An exposed isoleucine, set among other nonpolar side chains on a largely helical surface, marked the site on the target, a chemoreceptor zinc-binding domain-containing protein from Burkholderiaceae.

Target sequence: MPFDNTLEEHRLTGVALRNGMLGGMHERVGLVTSAFANERCCALGRWIHEDGVRWEDAPELQQLKLAHASFHTIALVIAISITQGRLAEAAVMLEPDALFENAARMLAHAVSRFENRLITGAASHGRTH

Starting nanobody (VHH): QVQLVETGGGLVQAGGSLRLSCATSGFITEYDLPGWYRQAPGKERELVASITDRGFKAYADSVKGRFTISRDNAKNTISLEMNSLKPDDTAVYYCNIYNVDDDRDYNWGQGTQVTVSS

Computed backbone of the complex, before any changes:
């Protein structure tokens, strides 16, 4: 599946944010400019804008694009809060069932729905024998 | 589908002020991340400011201390007060409400032009 590492990538984003929140300045360097702050720099973002165009009419791709953009926007907002020293606010956004975990959950759900569409679409579009 | 309408842009001299407003057709919930974005010619759209349900505000470094985001839940509006405007603030400004817990479709509006002359 083209998205096998998406859940791990999202987990590593959370680790990076928490390390920046708990660590010193050197852990905070690059949080705002990292791949999680720019949706086009991660593997899923590159796939969406390259191979994903074949699926642009699928509602599942549109929902995946939205969930992905939301995830990166929320990660960016948390990173900005951390780099500006507002650590208590960042901690609230990183709590269980708060903005970050809900964004991650919606992204995982959108990935799962789109993977099912790819399986169904491959059966419809490209299978011959 | 949620409608977003931006107003309040215009031409202003450097050092001046503007207040932008964003009217939404839907509720702003605890799972929304309302925000203002801007896009200058030849550049990508960038986050300017956001506000959470708890009132936590985040600002891009380029506008921190000059811009203030606010929310009026009774009117379903999000506002951006822009003070000490600079020519580099010239852009089309957009609001958006990213949702993290439901499937509502948030399309970008047409935006509102802000032009800051030196």
């Amino acid at each position: 599946m083209p998205f096998d590492n998406t859940l791990e990538e999202h987990r590593l984003t959370g680790v990076a944010l928490r390390n920046g929140m708990l660590g010193g300045m050197h852990e905070r360097v690059g949080l705002v400019t990292s791949a999680f702050a720019n949706e086009r720099c991660c593997a899923l973002g590159r796939w969406i804008h390259e191979d994903g165009v074949r699926w642009e009419d699928a509602p599942e791709l549109q929902q995946l694009k939205l969930a992905h953009a939301s995830f990166h926007t929320i990660a960016l907002v948390i990173a900005i809060s951390i780099t500006q020293g507002r650590l208590a606010e960042a901690a609230v956004m990183l709590e269980p069932d708060a903005l970050f975990e809900n964004a991650a959950r919606m992204l995982a759900h959108a990935v799962s729905r789109f993977e099912n569409r790819l399986i169904t679409g491959a059966a419809s579009h490209g299978r011959t024998h | 589908q949620v409608q977003l309408v931006e107003t309040g842009g215009g031409l202003v001299q450097a050092g001046g002020s503007l207040r932008l407003s964003c009217a939404t057709s839907g509720f702003i919930t605890e799972y929304d991340l309302p925000g203002w974005y801007r896009q200058a010619p030849g550049k990508e759209r960038e986050l300017v400011a956001s506000i959470t349900d708890r009132g936590f505000k985040a600002y891009a470094d380029s506008v921190k201390g000059r811009f203030t985001i606010s929310r009026d839940n009774a009117k379903n509006t999000i506002s951006l007060e822009m003070n000490s405007l600079k020519p580099d603030d010239t852009a089309v400004y957009y609001c958006n409400i990213y949702n993290v817990d439901d499937d509502r479709d948030y399309n970008w509006g047409q935006g509102t032009q802000v032009t800051v002359s030196s």

Numbering is sequential along each chain and follows no antibody scheme. That isoleucine, target Ile74, initially lay against the binder's Leu33 in CDR1 and Val100 in CDR3, while CDR2 reached target Gln84, Arg86, Glu89 and Val92. All structures and outcomes here were computed, and none was measured experimentally. Each mutant was compared with the working design, the best one up to that point.

## Mutant 1: D32N

The CDR1 replacement D32N ranked better than the starting design and was carried forward. Asp32 had made no stable contact, and Asn32 only grazed target Leu99. Removing a charge beside a nonpolar patch may have helped, although contacts also changed elsewhere, including a new one between binder Tyr37 and target Thr73.

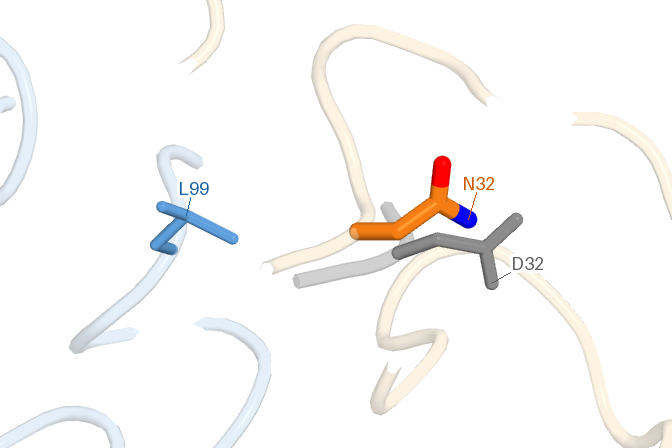
D32N near target Leu99, with the old side chain gray, the new one orange and target residues blue. The close-ups each come from a single predicted structure, whose polar contacts are dashed; some don't hold up in repeat predictions, and the text doesn't count them.

## Mutant 2: Y59S

Y59S, in CDR2, gave a predicted loss. Tyr59 had brushed target Ile80, whereas Ser59 made a backbone hydrogen bond to target Gln84. Such a bond needs no particular side chain, and it perhaps failed to offset losses elsewhere, including the hydrogen bond from binder Asp105 to target Gln63.

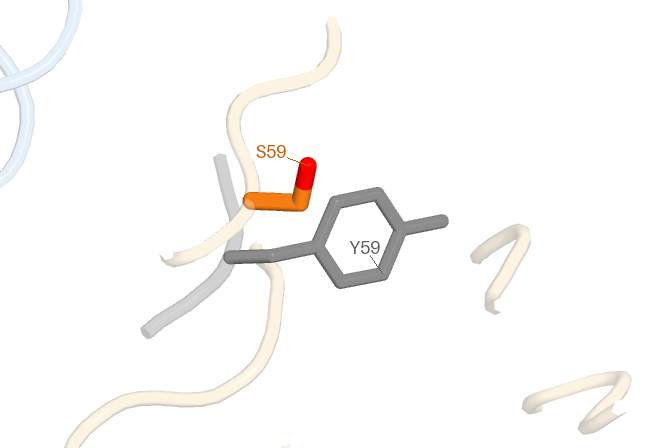
Y59S, with no target residue near enough to draw.

## Mutant 3: R54Y

With R54Y in CDR2, predicted affinity was far lower. Arg54 had rested against target Val92, but the mutant could not be placed reliably. A rigid ring may fit poorly where a flexible chain lay, though there were no contacts to confirm this.

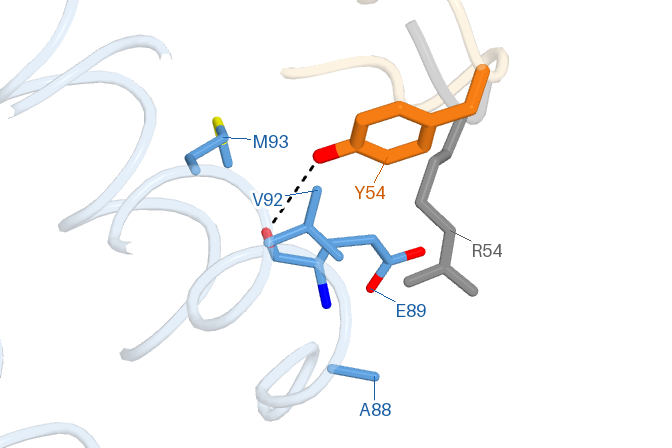
R54Y beside target Ala88, Glu89, Val92 and Met93.

## Mutant 4: A58I

A58I, also in CDR2, came out behind in the prediction. Ala58 had touched target Ile80, and Ile58 reached Val77 as well, but the binder's nearby Phe56 left target Ser81 and Arg86. The extra bulk probably disturbed how the loop sat.

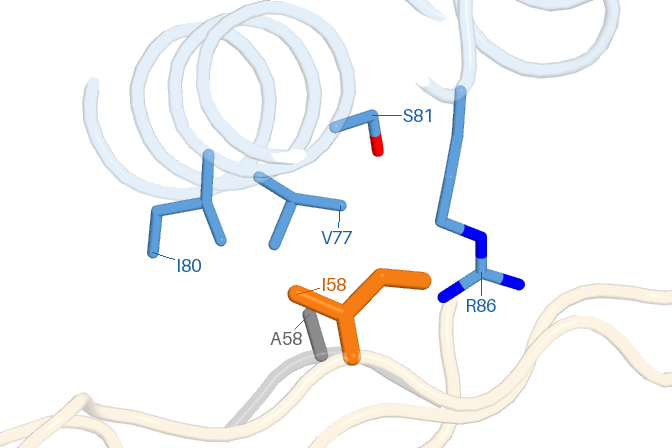
A58I among target Val77, Ile80, Ser81 and Arg86.

## Mutant 5: Y31M and D103I

Pairing Y31M in CDR1 with D103I in CDR3 made a better predicted binder, and both entered the working design. Tyr31 had skimmed target Asp97, Leu99 and Asn102, while Met31 settled against Ala98 and Asn102. Asp103 had lacked a steady partner, while Ile103 met target Gln63 and Met106. Both nonpolar side chains plausibly improved packing, but their contributions could not be separated.

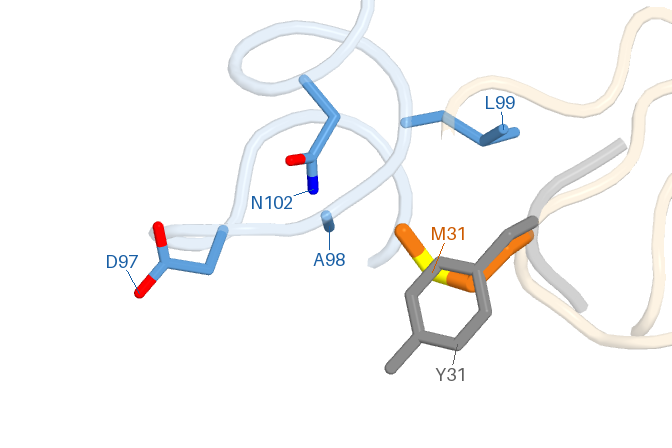
Y31M near target Asp97, Ala98, Leu99 and Asn102.

## Mutant 6: F56L

The CDR2 replacement F56L ranked far worse. Phe56 had lain across target Ser81, Arg86 and Glu89, but Leu56 held no lasting contact. The binder shifted, losing packing at target Thr73, Val77 and Ile80 while gaining a salt bridge from its Glu44 to target Lys65. The broad ring may have steadied the whole pose.

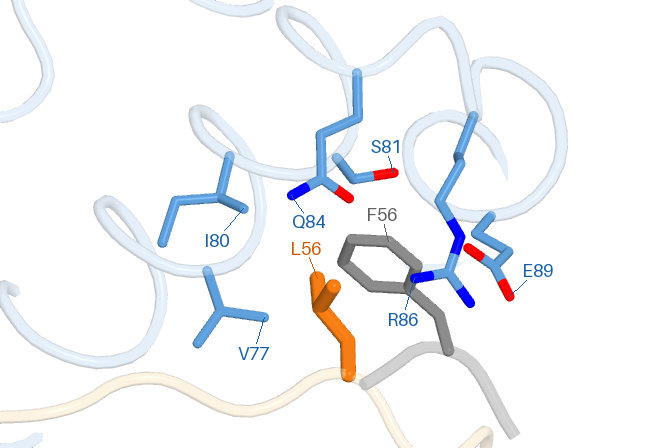
F56L with target Val77, Ile80, Ser81, Gln84, Arg86 and Glu89.

## Mutant 7: A58D

A large predicted loss followed A58D. Ala58 had by then been nestled against target Val77 and Ile80, and the mutant had no dependable pose. Burying a carboxylate against these nonpolar residues would probably cost hydration with little in return.

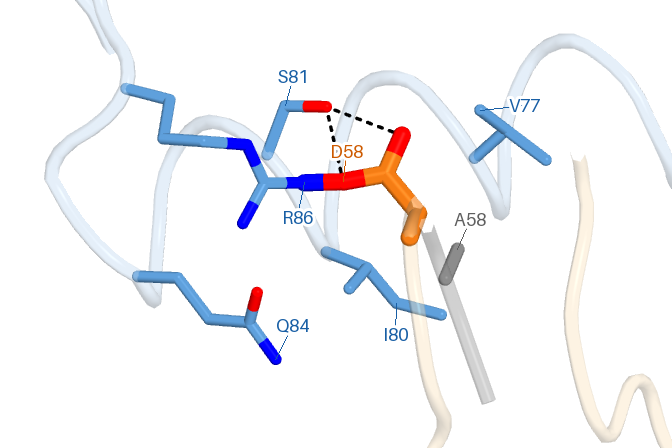
A58D facing target Val77, Ile80 and their neighbors.

## Mutant 8: Y98V

Y98V, in CDR3, came out ahead in the prediction and joined the working design. Val98 kept the tyrosine's contacts with target Ser70 and Thr73 and added Ile74, suggesting that a compact side chain fitted this helix more closely. Meanwhile, binder Phe56 traded target Ser81 and Arg86 for Val92, and binder Lys57 regained a backbone hydrogen bond to Arg86.

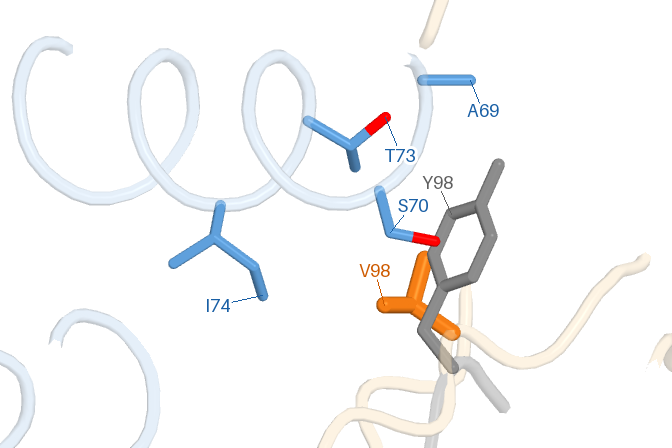
Y98V against target Ala69, Ser70, Thr73 and Ile74.

## Mutant 9: A58L and I103P

A58L with I103P made a far poorer predicted binder. Leu58 extended the alanine's contact with target Ile80 to Val77 and Ser81. Pro103 kept target Met106 but exchanged Gln63 for Leu66 and Ala67. The pose shifted, and binder Phe56 lost target Val92. Either the leucine's bulk or the proline's backbone constraint could have been responsible.

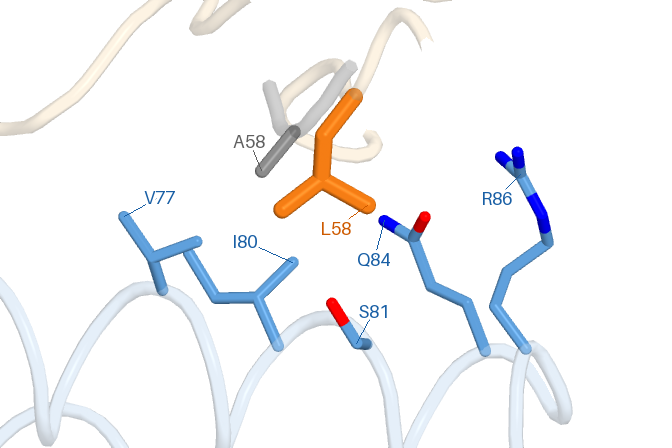
A58L near target Val77, Ile80, Ser81, Gln84 and Arg86.

## Mutant 10: V100Y and D102F

Predicted affinity was much lower with V100Y and D102F, both in CDR3. Tyr100 retained the valine's target partners, Ile74, Leu99, Asn102 and Ala103, and binder Phe102 pressed on target Met106, which the aspartate had only grazed. However, binder Met31 and Ala58 lost their packing, as though the added bulk propped the surfaces apart.

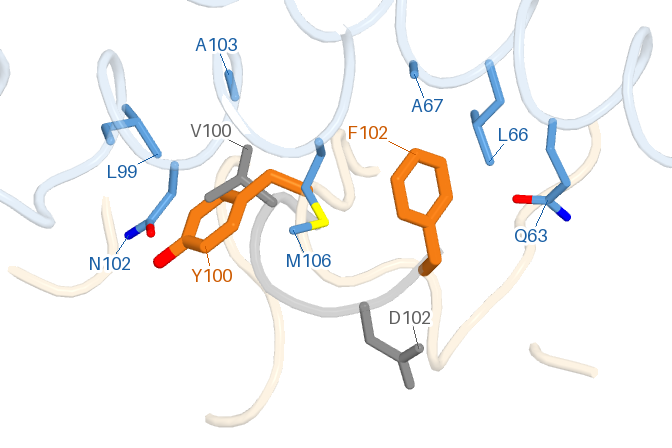
V100Y and D102F with target residues including Leu99, Asn102, Ala103 and Met106.

## Mutant 11: V100G

V100G ranked worse. Glycine gave up the valine's packing around target Ile74 and Leu99 and formed a hydrogen bond between its own backbone and that of target Ala103. Binder Leu33 and Asp101 picked up nearby contacts, which apparently could not make up for the missing side chain.

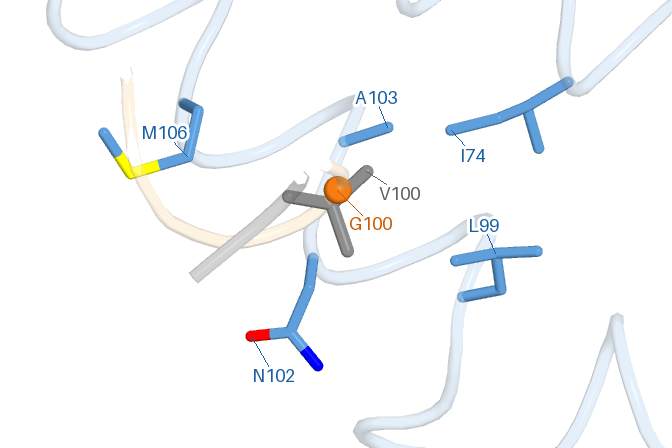
V100G among target Ile74, Leu99, Asn102, Ala103 and Met106.

## Mutant 12: F56K

F56K fell far behind in the prediction. Phe56 had covered target Glu89 and Val92, and no trustworthy pose emerged with lysine. Although lysine could in principle pair with the glutamate, this spot seemed to prefer a flat ring.

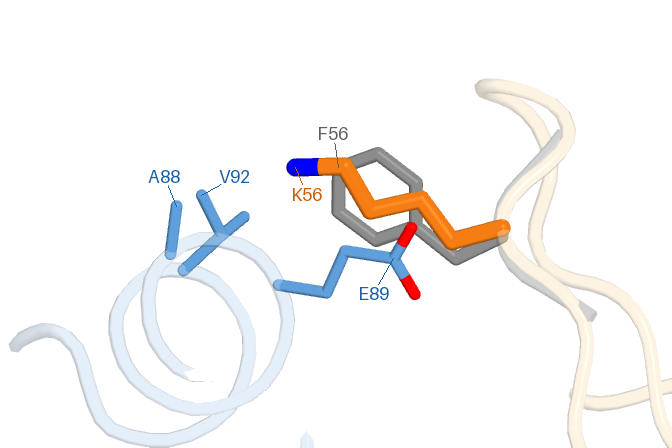
F56K laid onto the earlier design's pose, near target Ala88, Glu89 and Val92.

## Mutant 13: E30D and F56L

Combining E30D in CDR1 with F56L brought a predicted loss. Asp30 brushed target Leu99 as the glutamate had, and Leu56 kept target Glu89 and Val92, but binder Ala58 left target Ile80. Leucine may have covered the same partners less fully, though this pair did not isolate its effect.

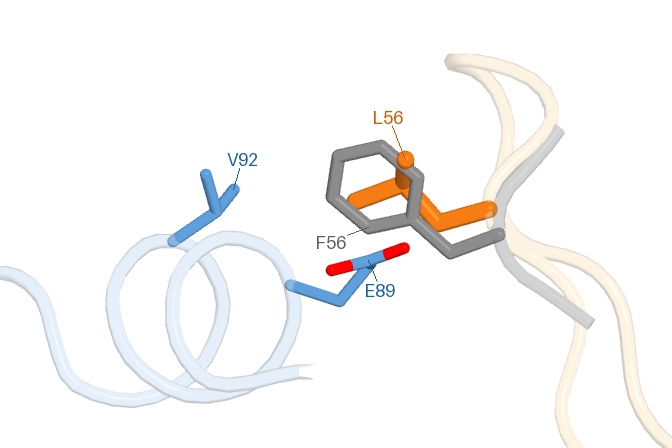
F56L beside target Glu89 and Val92.

## Mutant 14: V100Y

On its own, V100Y ranked far worse. Tyr100 abandoned the valine's patch around target Ile74 for Met106, and the binder shifted, taking its Arg54 and Phe56 off target Val92. Tyrosine thus sufficed for a large predicted loss without D102F, probably because it was too big for the space.

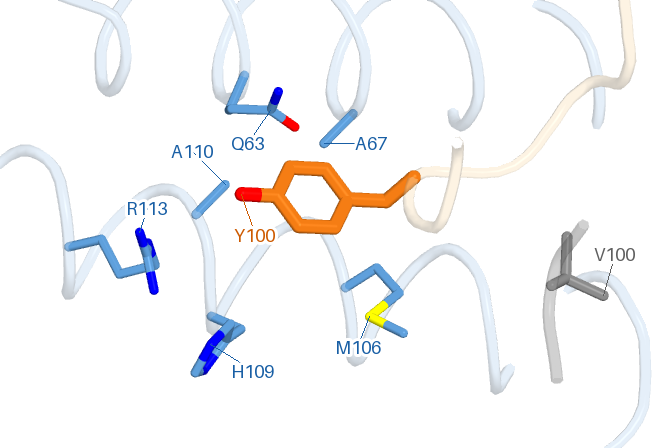
V100Y with the old binder laid onto the new pose, near target Gln63, Ala67, Met106 and His109.

## Mutant 15: A58Y

A58Y produced a much poorer predicted binder. Where alanine had packed against target Ile80, tyrosine made only glancing contact. Binder Phe56 also lost target Val92, and binder Val100 lost target Ile74. Like the other replacements at position 58, this one suggested there was little spare room.

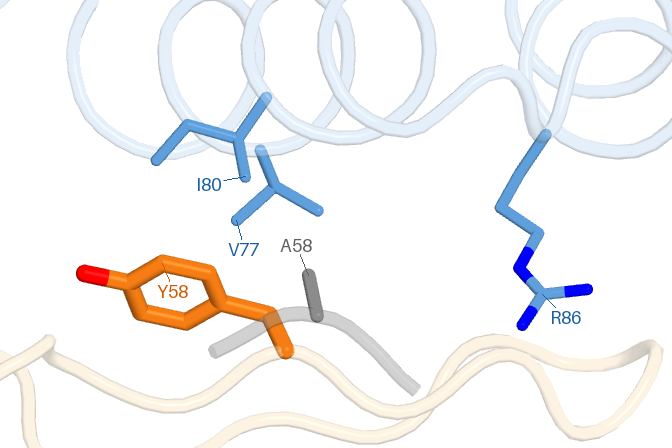
A58Y with target Val77, Ile80 and Arg86.

## Mutant 16: L33Q and V100G

Together, L33Q and V100G caused a large predicted loss. Leu33 had leaned on target Ile74 and Val77, whereas Gln33 merely skimmed Ile74 and its surroundings. Gly100 retained none of the valine's packing, and the binder adopted a different pose. Removing two nonpolar partners of Ile74 at once probably loosened the center of the interface.

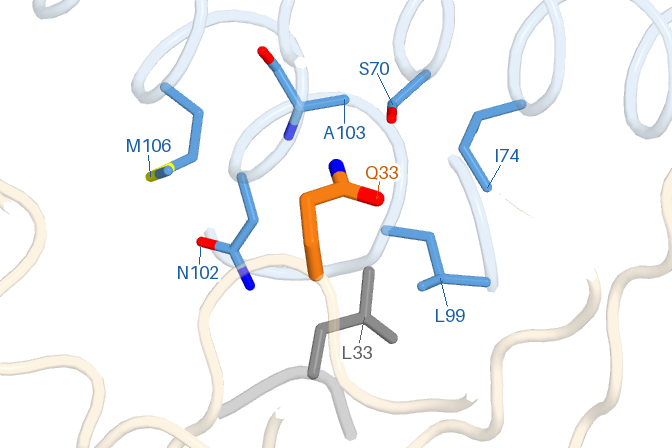
L33Q with the old binder laid onto the new pose, near target Ser70, Ile74, Leu99 and Met106.

## Mutant 17: F56L

Tried alone in the working design that now carried Val98, F56L came out far behind in the prediction. Leu56 kept target Glu89 but swapped Val92 for Ser81 and Arg86, and binder Val100 lost target Ile74. Leucine again seemed an inadequate substitute for the ring. The contacts did not establish why the loss was milder alongside E30D.

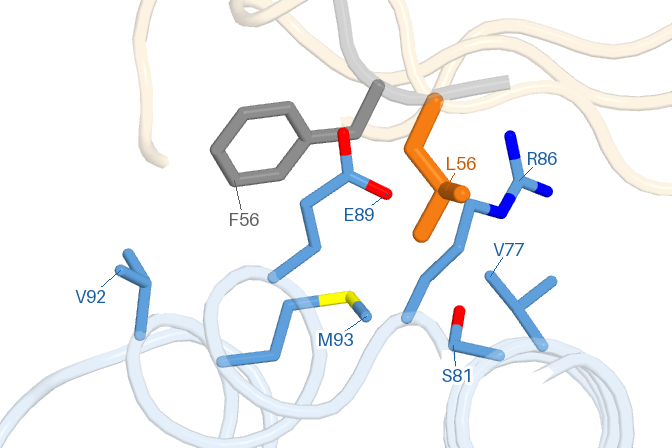
F56L among target Val77, Ser81, Arg86, Glu89, Val92 and Met93.

## Mutant 18: F56Y and D102N

F56Y with D102N left predicted affinity about the same, and neither was kept. Tyr56 lay on target Glu89 and Val92 as phenylalanine had, consistent with a preference for an aromatic ring. Binder Asn102, like the aspartate, scarcely reached target Met106.

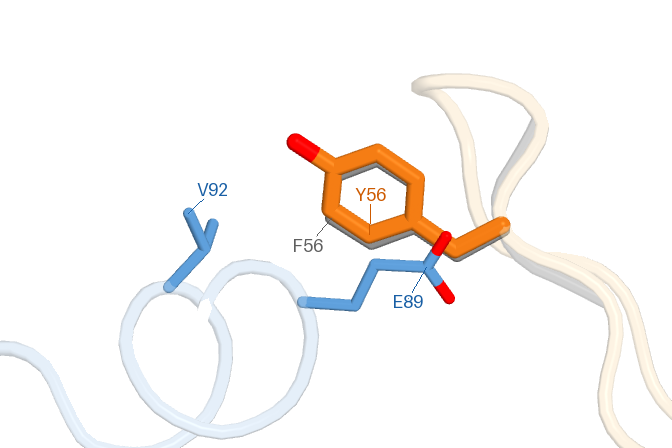
F56Y against target Glu89 and Val92.

## What the predictions favored

The best design overall carried D32N, Y31M, D103I and Y98V. It ranked far better than the start, and its interface was predicted with moderate confidence.

Final sequence: QVQLVETGGGLVQAGGSLRLSCATSGFITEMNLPGWYRQAPGKERELVASITDRGFKAYADSVKGRFTISRDNAKNTISLEMNSLKPDDTAVYYCNIVNVDDIRDYNWGQGTQVTVSS

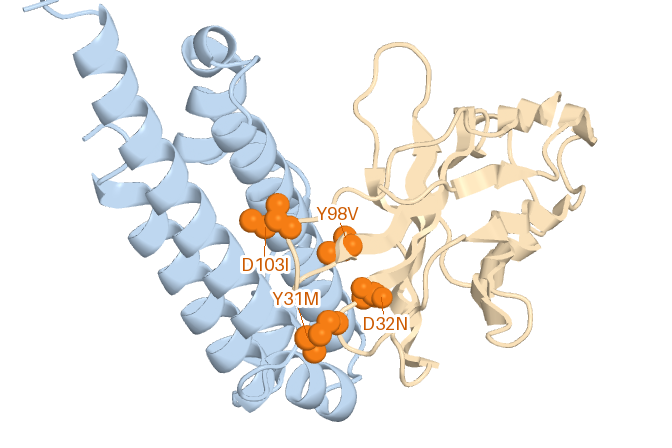
The final complex, with the target pale blue, the binder pale orange and side chains that differ from the start as orange spheres.

The predictions favored modestly sized nonpolar side chains around target Ile74, supplied by binder Leu33, Val98 and Val100. In CDR2, they favored an aromatic ring at position 56 over target Glu89 and Val92, and a small alanine at 58 against target Ile80, with Arg54 and Tyr59 retained. Backbone hydrogen bonds to target Gln84 and Arg86 completed that edge. Binder Met31 and Ile103 were favored as a pair, and neutral asparagine was preferred to aspartate at 32.

The predictions argued against bulk or negative charge at binder position 58, leucine or lysine at 56, tyrosine at 54, serine at 59, and either tyrosine or glycine at 100. A side chain that reached more of the target was generally a poor trade when other binder residues lost their packing.